Tuning a nanobody against a RelE/ParE family toxin

A glutamate flanked by a methionine and a leucine, a negative charge between greasy neighbours, stood out in the largely helical site on this target, a type II toxin-antitoxin system RelE/ParE family toxin from Gammaproteobacteria.

Target sequence: MMRVIYLESYQLSMELVIEHNASRHPENLPGHIDKLSEIQAAFETQVTENPKSCPVNYDLERYFGLQFREYHKDGYRILYRVDDSKAVIVTFIFMSQFQKTSRLLEQFVFRR

Starting nanobody: QWQLVESGGGLVQAGGSLRLSCTASGFTSIIFGMAWYRQTAGNEREWVAFIGLILGPHYAKSVKGRFTISRDNAKNTVYLQMNSLKPEDTAVYYCATAEFRQGGLRGFEYWGQGTPVTVSS

Backbone model:
């Protein structure tokens, strides 16, 4: 069974999502964190059972030269890669449906 | 061997101020945010304020404009400046961390022992 590895970029992007929601709905901060934890748990369950079940984002592959897959749930997306040689799933970005994936990769992963 | 140590609580008159401190030590994981919560007897803990690693401070509606959360990374310490205190602010105040560990987001799993604040009318 594959392990899931969470990169610093995943944590930083999740902080951005939390901050954005808290700025609009500050009273909902604890509930929002619980919701994100539930989404993360559902992601882990799906990708550890079926690592390649989520669609590949081919635009990102062309732009960055890397194969990224996207998990979608409840208006959120998790960007990840499968490393078959190490039997790990590497998670890069947690984002809302409104965020631009290439911008987040540049900001938190590639630091352009 | 991690610790969260709160200090600065006490008794204060309504309209007064207090400054709470929370010092974190011994953490080996990435702490992406620290929060203050408060609790009155018989009730669940209520979120008060949050400050993230990258993003700025956020407040519960009941304290916004009166309380300020800040961070001193050199001292590994988070502060809560509480101004214009009201009797309704009487509670035990807890510091908590949100962090990532193996397996992902852990939320506010680790808490200090609390520092009591009493605001008299």
């Amino acid at each position: 069974m594959m392990r899931v590895i969470y990169l610093e970029s995943y944590q930083l992007s999740m902080e951005l999502v939390i901050e954005h929601n808290a700025s609009r709905h500050p009273e909902n901060l604890p509930g929002h964190i619980d919701k994100l934890s539930e989404i993360q748990a559902a992601f882990e369950t799906q990708v550890t059972e079926n690592p390649k079940s989520c669609p590949v984002n081919y635009d990102l592959e062309r732009y960055f030269g890397l194969q990224f897959r996207e998990y979608h749930k409840d208006g959120y997306r998790i960007l990840y890669r499968v490393d078959d040689s190490k039997a790990v799933i590497v998670t890069f970005i947690f984002m809302s449906q409104f965020q631009k994936t290439s911008r987040l990769l540049e900001q938190f992963v590639f630091r352009r | 061997q991690w610790q969260l140590v709160e200090s600065g609580g006490g008794l204060v008159q309504a309209g007064g101020s207090l400054r709470l401190s929370c010092t974190a030590s011994g953490f080996t994981s990435i702490i992406f945010g620290m929060a203050w919560y408060r609790q009155t007897a018989g009730n669940e803990r209520e979120w008060v304020a949050f400050i993230g690693l990258i993003l700025g401070p956020h407040y519960a509606k009941s304290v916004k404009g009166r309380f300020t959360i800040s961070r001193d990374n050199a001292k590994n310490t988070v502060y809560l400046q509480m101004n214009s205190l009201k009797p309704e602010d009487t509670a035990v105040y807890y510091c908590a961390t949100a962090e990532f560990r193996q397996g992902g987001l852990r939320g506010f799993e680790y808490w200090g022992q609390g520092t009591p604040v009493t605001v008299s009318s």

All effects on binding described here, like the structures behind them, were computed, and none was measured in a laboratory. Residues were numbered sequentially along each chain, without an antibody numbering scheme. Each mutant was made from and compared with the parent sequence, meaning the best design up to that point. The first parent was the starting nanobody, which could not be placed on the toxin with confidence.

Mutant 1. With Ile54Ala/Phe100His, the binder was predicted to underperform the parent sequence. The substitutions shortened a hydrophobic side chain in CDR2, the second binding loop, and made a ring in CDR3 more polar. Lost nonpolar surface may have mattered, but neither design had a reliable placement, and the two effects could not be separated. Both substitutions were dropped.

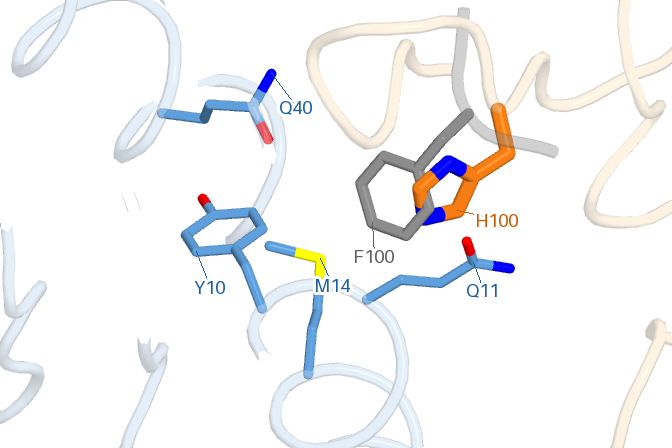
Phe100His with target Tyr10, Gln11, Met14 and Gln40, the old side chain in gray, the new one in orange and target residues in blue. The close-ups each come from a single predicted structure, whose polar contacts are dashed; some don't hold up in repeat predictions, and the text doesn't count them.

Mutant 2. After Leu53Phe/Leu55Phe, the binder was expected to bind more loosely. Two CDR2 leucines became larger aromatic residues that were still hydrophobic. The binding geometry remained uncertain, so no contact explained the decline, and the parent sequence stayed.

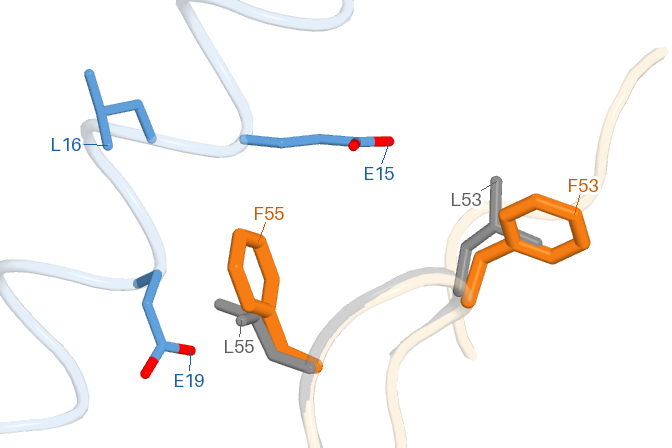
Leu53Phe/Leu55Phe near target Glu15, Leu16 and Glu19, with the old binder laid onto the new pose.

Mutant 3. With Ile31Asp/Phe108Gly, predicted affinity stayed about where it was. This mutant could be placed on the toxin: Asp31 in CDR1 made a backbone hydrogen bond to target Gln11, and Gly108 in CDR3 grazed target Ile33, Asp34 and Ser37. These contacts brought no clear advantage, and the pair was not carried forward.

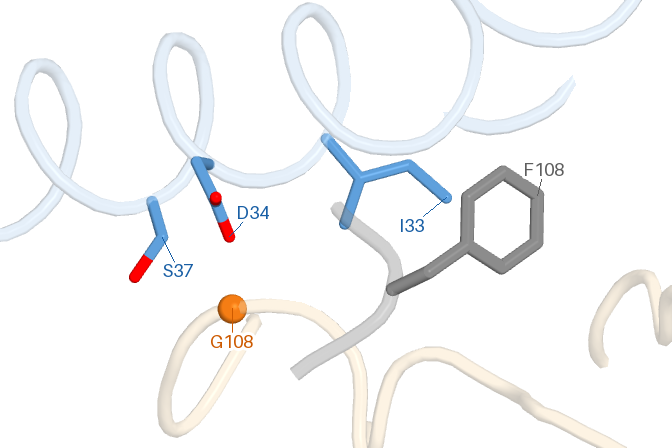
Phe108Gly beside target Ile33, Asp34 and Ser37, with the old binder superposed on the new pose.

Mutant 4. When the binder underwent Phe32Glu, its complex was predicted to form less readily. A CDR1 ring gave way to a carboxylate, which is costly to bury and may have been unwelcome near the site's glutamates. Without a trustworthy pose, that remained a guess. Phe32 was kept.

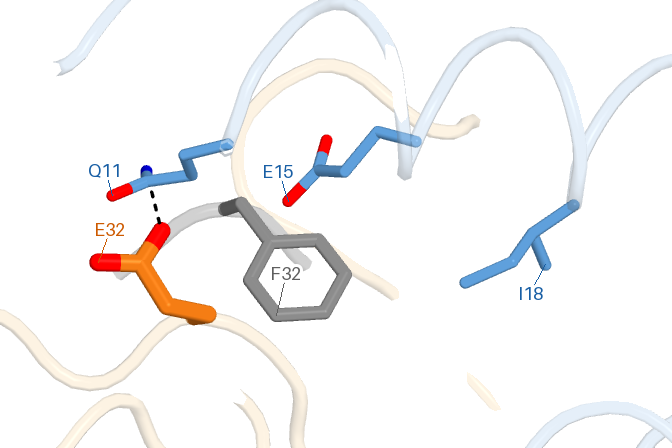
Phe32Glu with target Gln11, Glu15 and Ile18.

Mutant 5. Carrying His58Asn, the binder performed much like the parent sequence in the predictions. A small amide replaced the imidazole ring in CDR2, preserving some capacity for hydrogen bonding. Neither version settled convincingly on the target, so the tie said little about this position, and His58 remained.

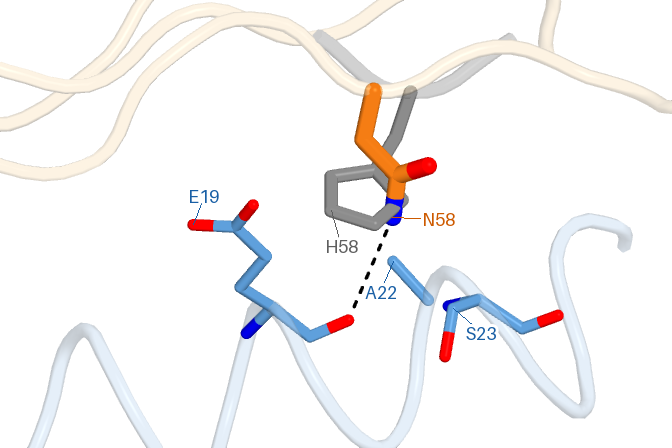
His58Asn with target Glu19, Ala22 and Ser23.

Mutant 6. After Phe108Arg, the binder was expected to bind about as before. Exchanging a CDR3 aromatic ring for a long, positively charged side chain left the docking unresolved. The substitution was set aside.

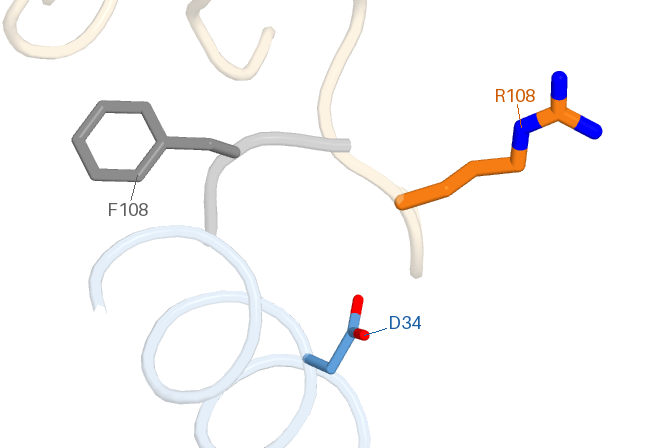
Phe108Arg near target Asp34, with the old binder overlaid on the new pose.

Mutant 7. With Leu53Val/Gly107Ile, computed affinity fell. Both new residues branch close to the backbone, and replacing glycine in particular could have restricted the shapes open to CDR3. There was no dependable complex in which to check this or to weigh it against the CDR2 change, and neither was kept.

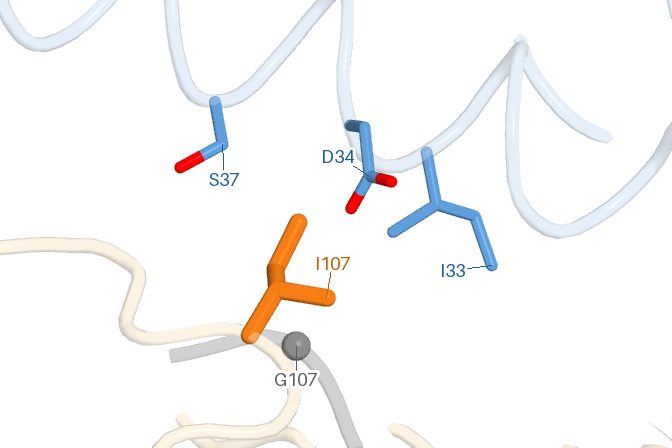
Gly107Ile with target Ile33, Asp34 and Ser37.

Mutant 8. Once the binder took on Gly103Ala, the complex was predicted to form less readily. Only a methyl group was added to CDR3, suggesting that the loop benefited from glycine's small size or backbone freedom. The placement was still too uncertain to show which, and Gly103 stayed.

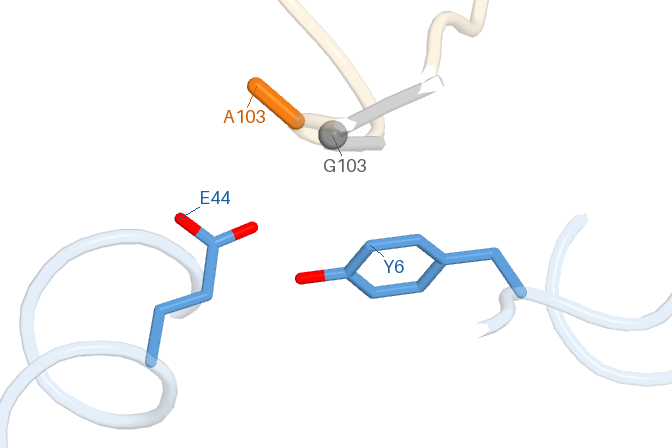
Gly103Ala with target Tyr6 and Glu44.

Mutant 9. With Leu53Arg, the binder was predicted to outperform the parent sequence by a wide margin. The leucine version had lacked a defined position on the toxin, whereas Arg53 in CDR2 formed a salt bridge with target Glu15. Pairing opposite charges probably anchored the loop at one spot on the helix, as a hydrocarbon side chain could not. This mutant became the parent sequence.

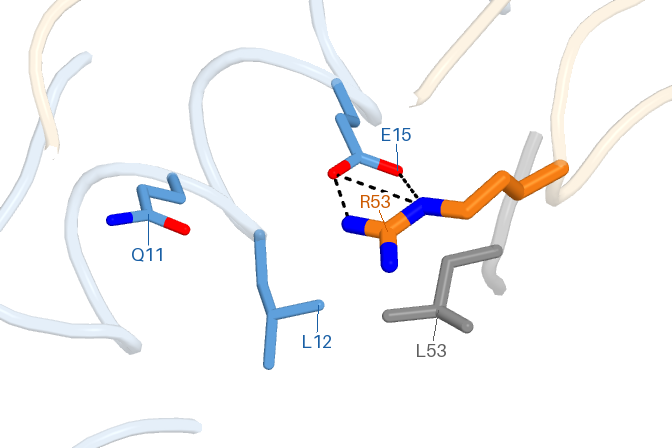
Leu53Arg with target Gln11, Leu12 and Glu15.

Mutant 10. After Arg53Glu/Leu55Lys, the binder was expected to bind far more loosely. In the parent, Arg53 paired with target Glu15, while Leu55 lay against target Glu19 and His20 and made a backbone hydrogen bond to Glu19. The mutant lost any reliable placement. Charge repulsion at position 53 was a likely cause, though the lysine may have contributed, and both substitutions were discarded.

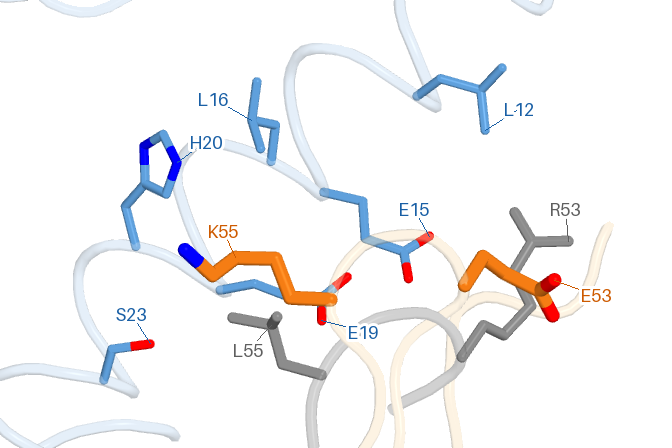
Arg53Glu/Leu55Lys with target Leu12, Glu15, Leu16, Glu19, His20 and Ser23.

Mutant 11. With Ile54Arg, predicted affinity rose. Ile54 in CDR2 had simply rested on target Glu15; the arginine formed a salt bridge with it and also reached target Leu12. Next door, binder Leu55 gained packing on Glu15 but gave up its backbone hydrogen bond to target Glu19 and its contact with His20. Arginine's reach and charge apparently outweighed those losses, and this mutant became the parent sequence.

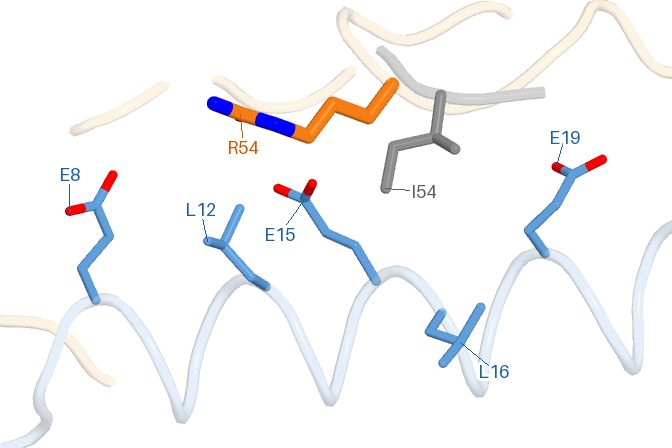
Ile54Arg with target Glu8, Leu12, Glu15, Leu16 and Glu19.

Mutant 12. When the binder underwent Arg54Leu/Leu55Ile, its complex was predicted to form more readily. Leu54 surrendered the salt bridge to target Glu15 but packed against that residue and kept the contact with target Leu12. Ile55 covered target Glu15 and Glu19, as the leucine had, and added Ile18. With Arg53 still supplying a positive charge, broader nonpolar packing may have been worth more than another ion pair. Neither substitution could be credited alone, and both passed into the parent sequence.

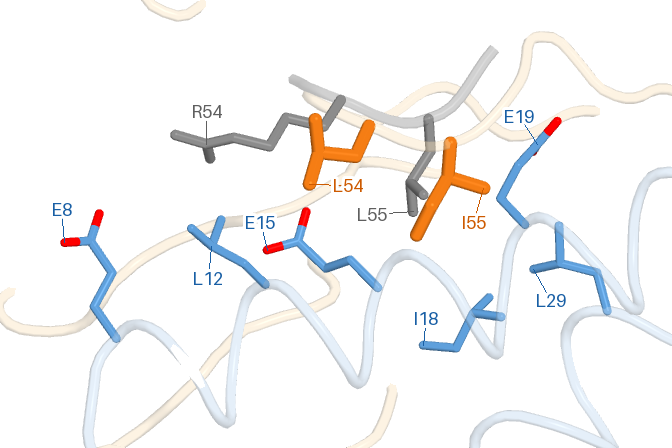
Arg54Leu/Leu55Ile with target Glu8, Leu12, Glu15, Ile18, Glu19 and Leu29.

Mutant 13. Carrying Arg53Leu, the binder fell far short of the parent sequence in the predictions. Arginine had both packed against target Glu15 and paired with its charge, while leucine only brushed it. The effects spread to CDR3, where Phe100 lost target Glu15, Gly103 its backbone hydrogen bond to target Gln11, and Leu105 its contact with target Ile33. New packing of binder Trp47 on Glu27 and binder Phe100 on Tyr10 did not compensate. This single reversal supported an anchoring role for Arg53, which was retained.

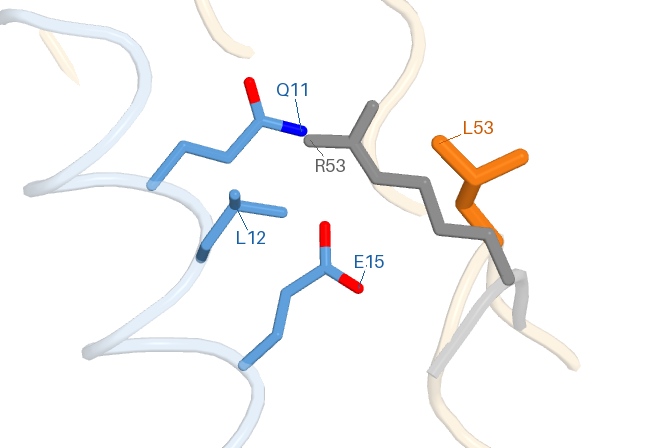
Arg53Leu with target Gln11, Leu12 and Glu15.

Mutant 14. After Phe100Gln/Gly103Met, the binder was expected to bind more loosely. The CDR3 ring had spanned target Gln11, Met14 and Glu15, whereas Gln100 engaged only Gln11, through packing and a hydrogen bond to its backbone. Met103 lacked glycine's backbone hydrogen bond to Gln11 and scarcely reached target Gln40. Binder Phe108 also left target Pro30, although contacts appeared with target Leu16 and Glu27. Either the lost ring or the added bulk at 103 could have been responsible, and the pair was dropped.

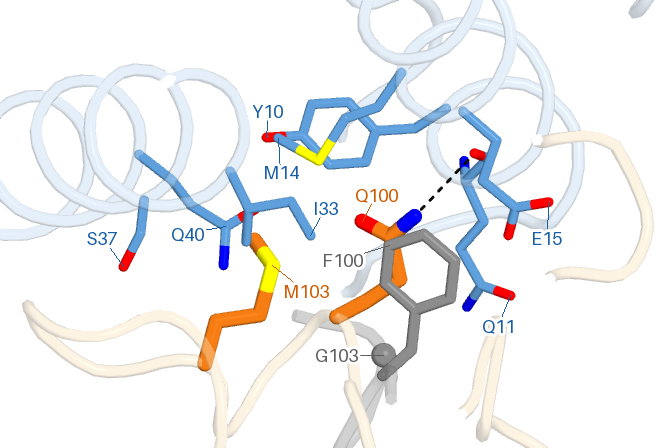
Phe100Gln/Gly103Met with target residues including Gln11, Met14, Glu15 and Gln40.

Mutant 15. With Leu54Asn/Ile55His, computed affinity fell sharply. Asn54 made only glancing contact with target Glu15, where leucine had packed on both Leu12 and Glu15. His55 held on to target Glu15 and Glu19 but lost Ile18. Binder Phe50 and Leu105 also came off target Ile33, despite new contacts with target Glu27 and Ser37. Polar side chains seemed poorly suited to covering the helix's hydrophobic residues, and the parent sequence stood.

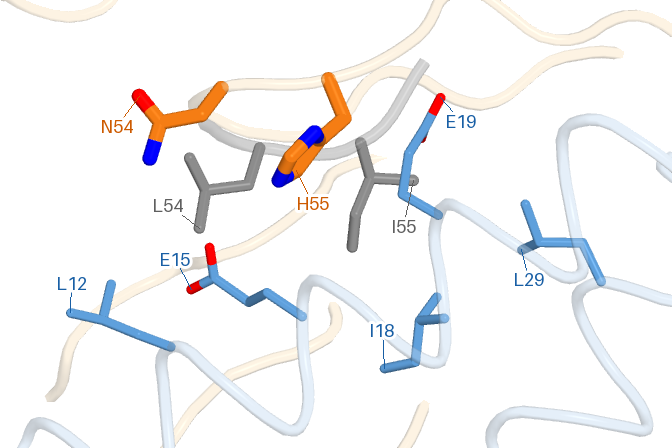
Leu54Asn/Ile55His with target Leu12, Glu15, Ile18, Glu19 and Leu29.

Mutant 16. Once the binder took on Phe32Tyr, the complex was predicted to form much less readily. Both CDR1 rings sat against target Glu15 and Ile18, so the local contacts did not explain the drop. Elsewhere, binder Arg53 and Ile55 lost packing on Glu15 and Phe50 lost target Ile33, while Arg53 and Leu54 gained backbone hydrogen bonds to target Glu19 and Leu54 met target Leu16. The added hydroxyl may have nudged CDR2 along the helix. Phe32 stayed.

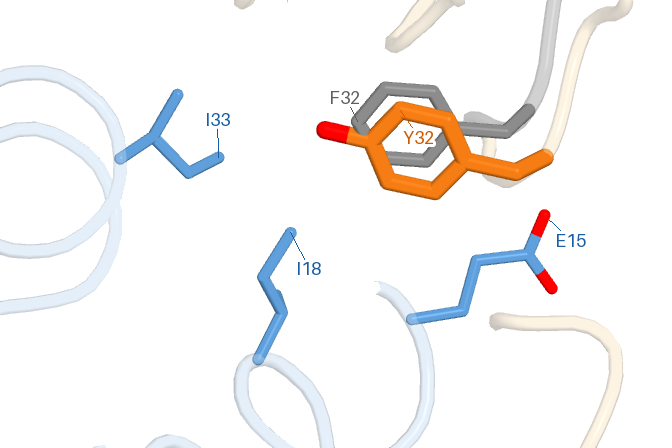
Phe32Tyr with target Glu15, Ile18 and Ile33.

Mutant 17. With His58Gln, the binder was predicted to underperform the parent sequence badly. The CDR2 histidine had hydrogen-bonded to target Glu19 and nestled against Ala22, Ser23, Pro26 and Leu29; glutamine kept only Pro26 and Leu29. Backbone hydrogen bonds from binder Gly56 to Glu19 and binder Gly103 to Gln11 also disappeared, as did packing of Ile55 on target Glu15. A flexible amide apparently could not replace a flat, polar ring here, so His58 was kept.

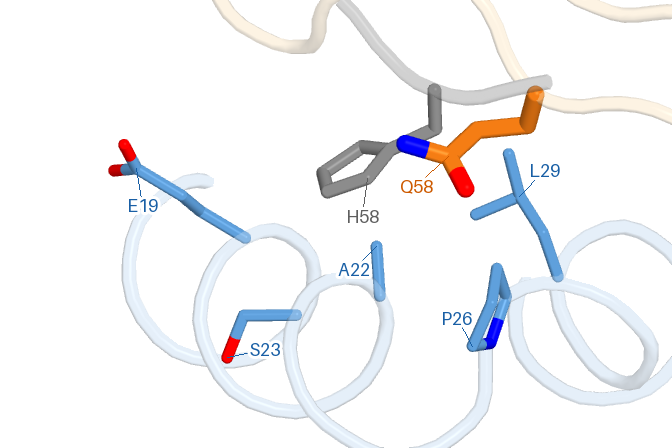
His58Gln with target Glu19, Ala22, Ser23, Pro26 and Leu29.

Mutant 18. After Phe50Val, the binder was expected to bind more loosely. Phe50 in CDR2 had bridged target Leu29 and Ile33, but valine reached only Leu29. Binder Ile55 lost its packing on target Glu15 and Glu19, and His58 lost Leu29. Valine was probably too short to cover this hydrophobic patch. Binder Trp47 gained contact with target Glu27, as in several other poorer mutants, and the substitution was rejected.

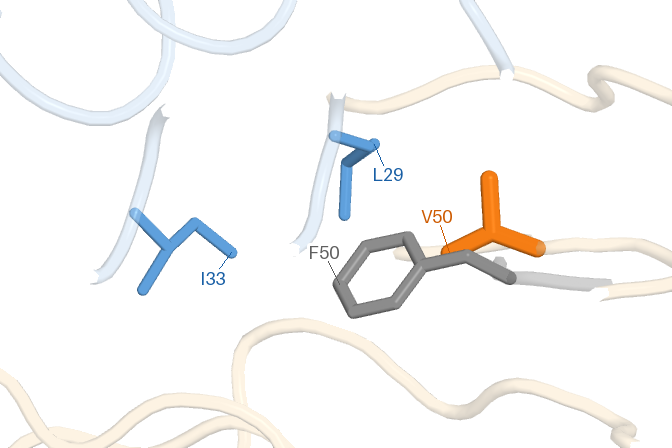
Phe50Val with target Leu29 and Ile33.

The best design overall was mutant 12, which differed from the start by Leu53Arg/Ile54Leu/Leu55Ile. It was predicted to bind far better than the start, through a confidently modelled interface.

Final sequence: QWQLVESGGGLVQAGGSLRLSCTASGFTSIIFGMAWYRQTAGNEREWVAFIGRLIGPHYAKSVKGRFTISRDNAKNTVYLQMNSLKPEDTAVYYCATAEFRQGGLRGFEYWGQGTPVTVSS

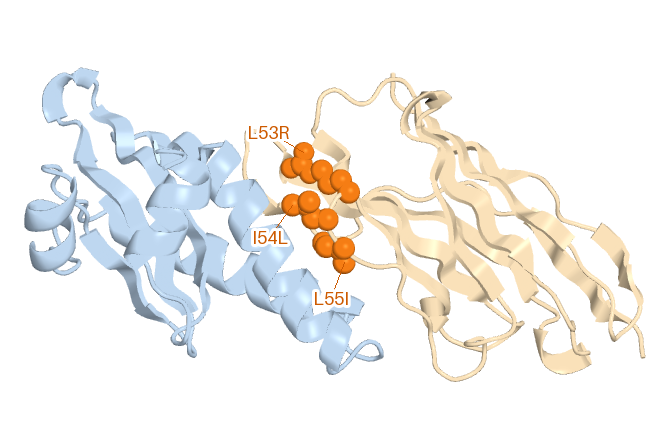
The whole final complex, with the target in pale blue, the binder in pale orange and side chains that differ from the start as orange spheres.

Above all, the predictions favored an arginine at binder position 53 to pair with target Glu15. Around that salt bridge they favored nonpolar side chains: Leu54 on target Leu12, Ile55 and Phe32 on target Ile18, and Phe100 across target Gln11 and Met14, each also touching Glu15. Arginine served at 54 too, and the evidence for Leu54, Ile55 and Phe100 came only from paired substitutions.

Farther along the site, the predictions favored histidine at 58, to hydrogen-bond with target Glu19 and pack against the end of its helix, and a large hydrophobic ring at 50 to span target Leu29 and Ile33. Glycine suited position 103. Binder Trp47 in the framework, Gly56, Leu105 and Phe108 completed the modelled interface, though none was varied in that setting. The changes to avoid, by these predictions, were removing or reversing the charge at 53, making 54 and 55 polar together, adding a hydroxyl or negative charge at 32, replacing His58 with glutamine, shrinking Phe50 and enlarging Gly103.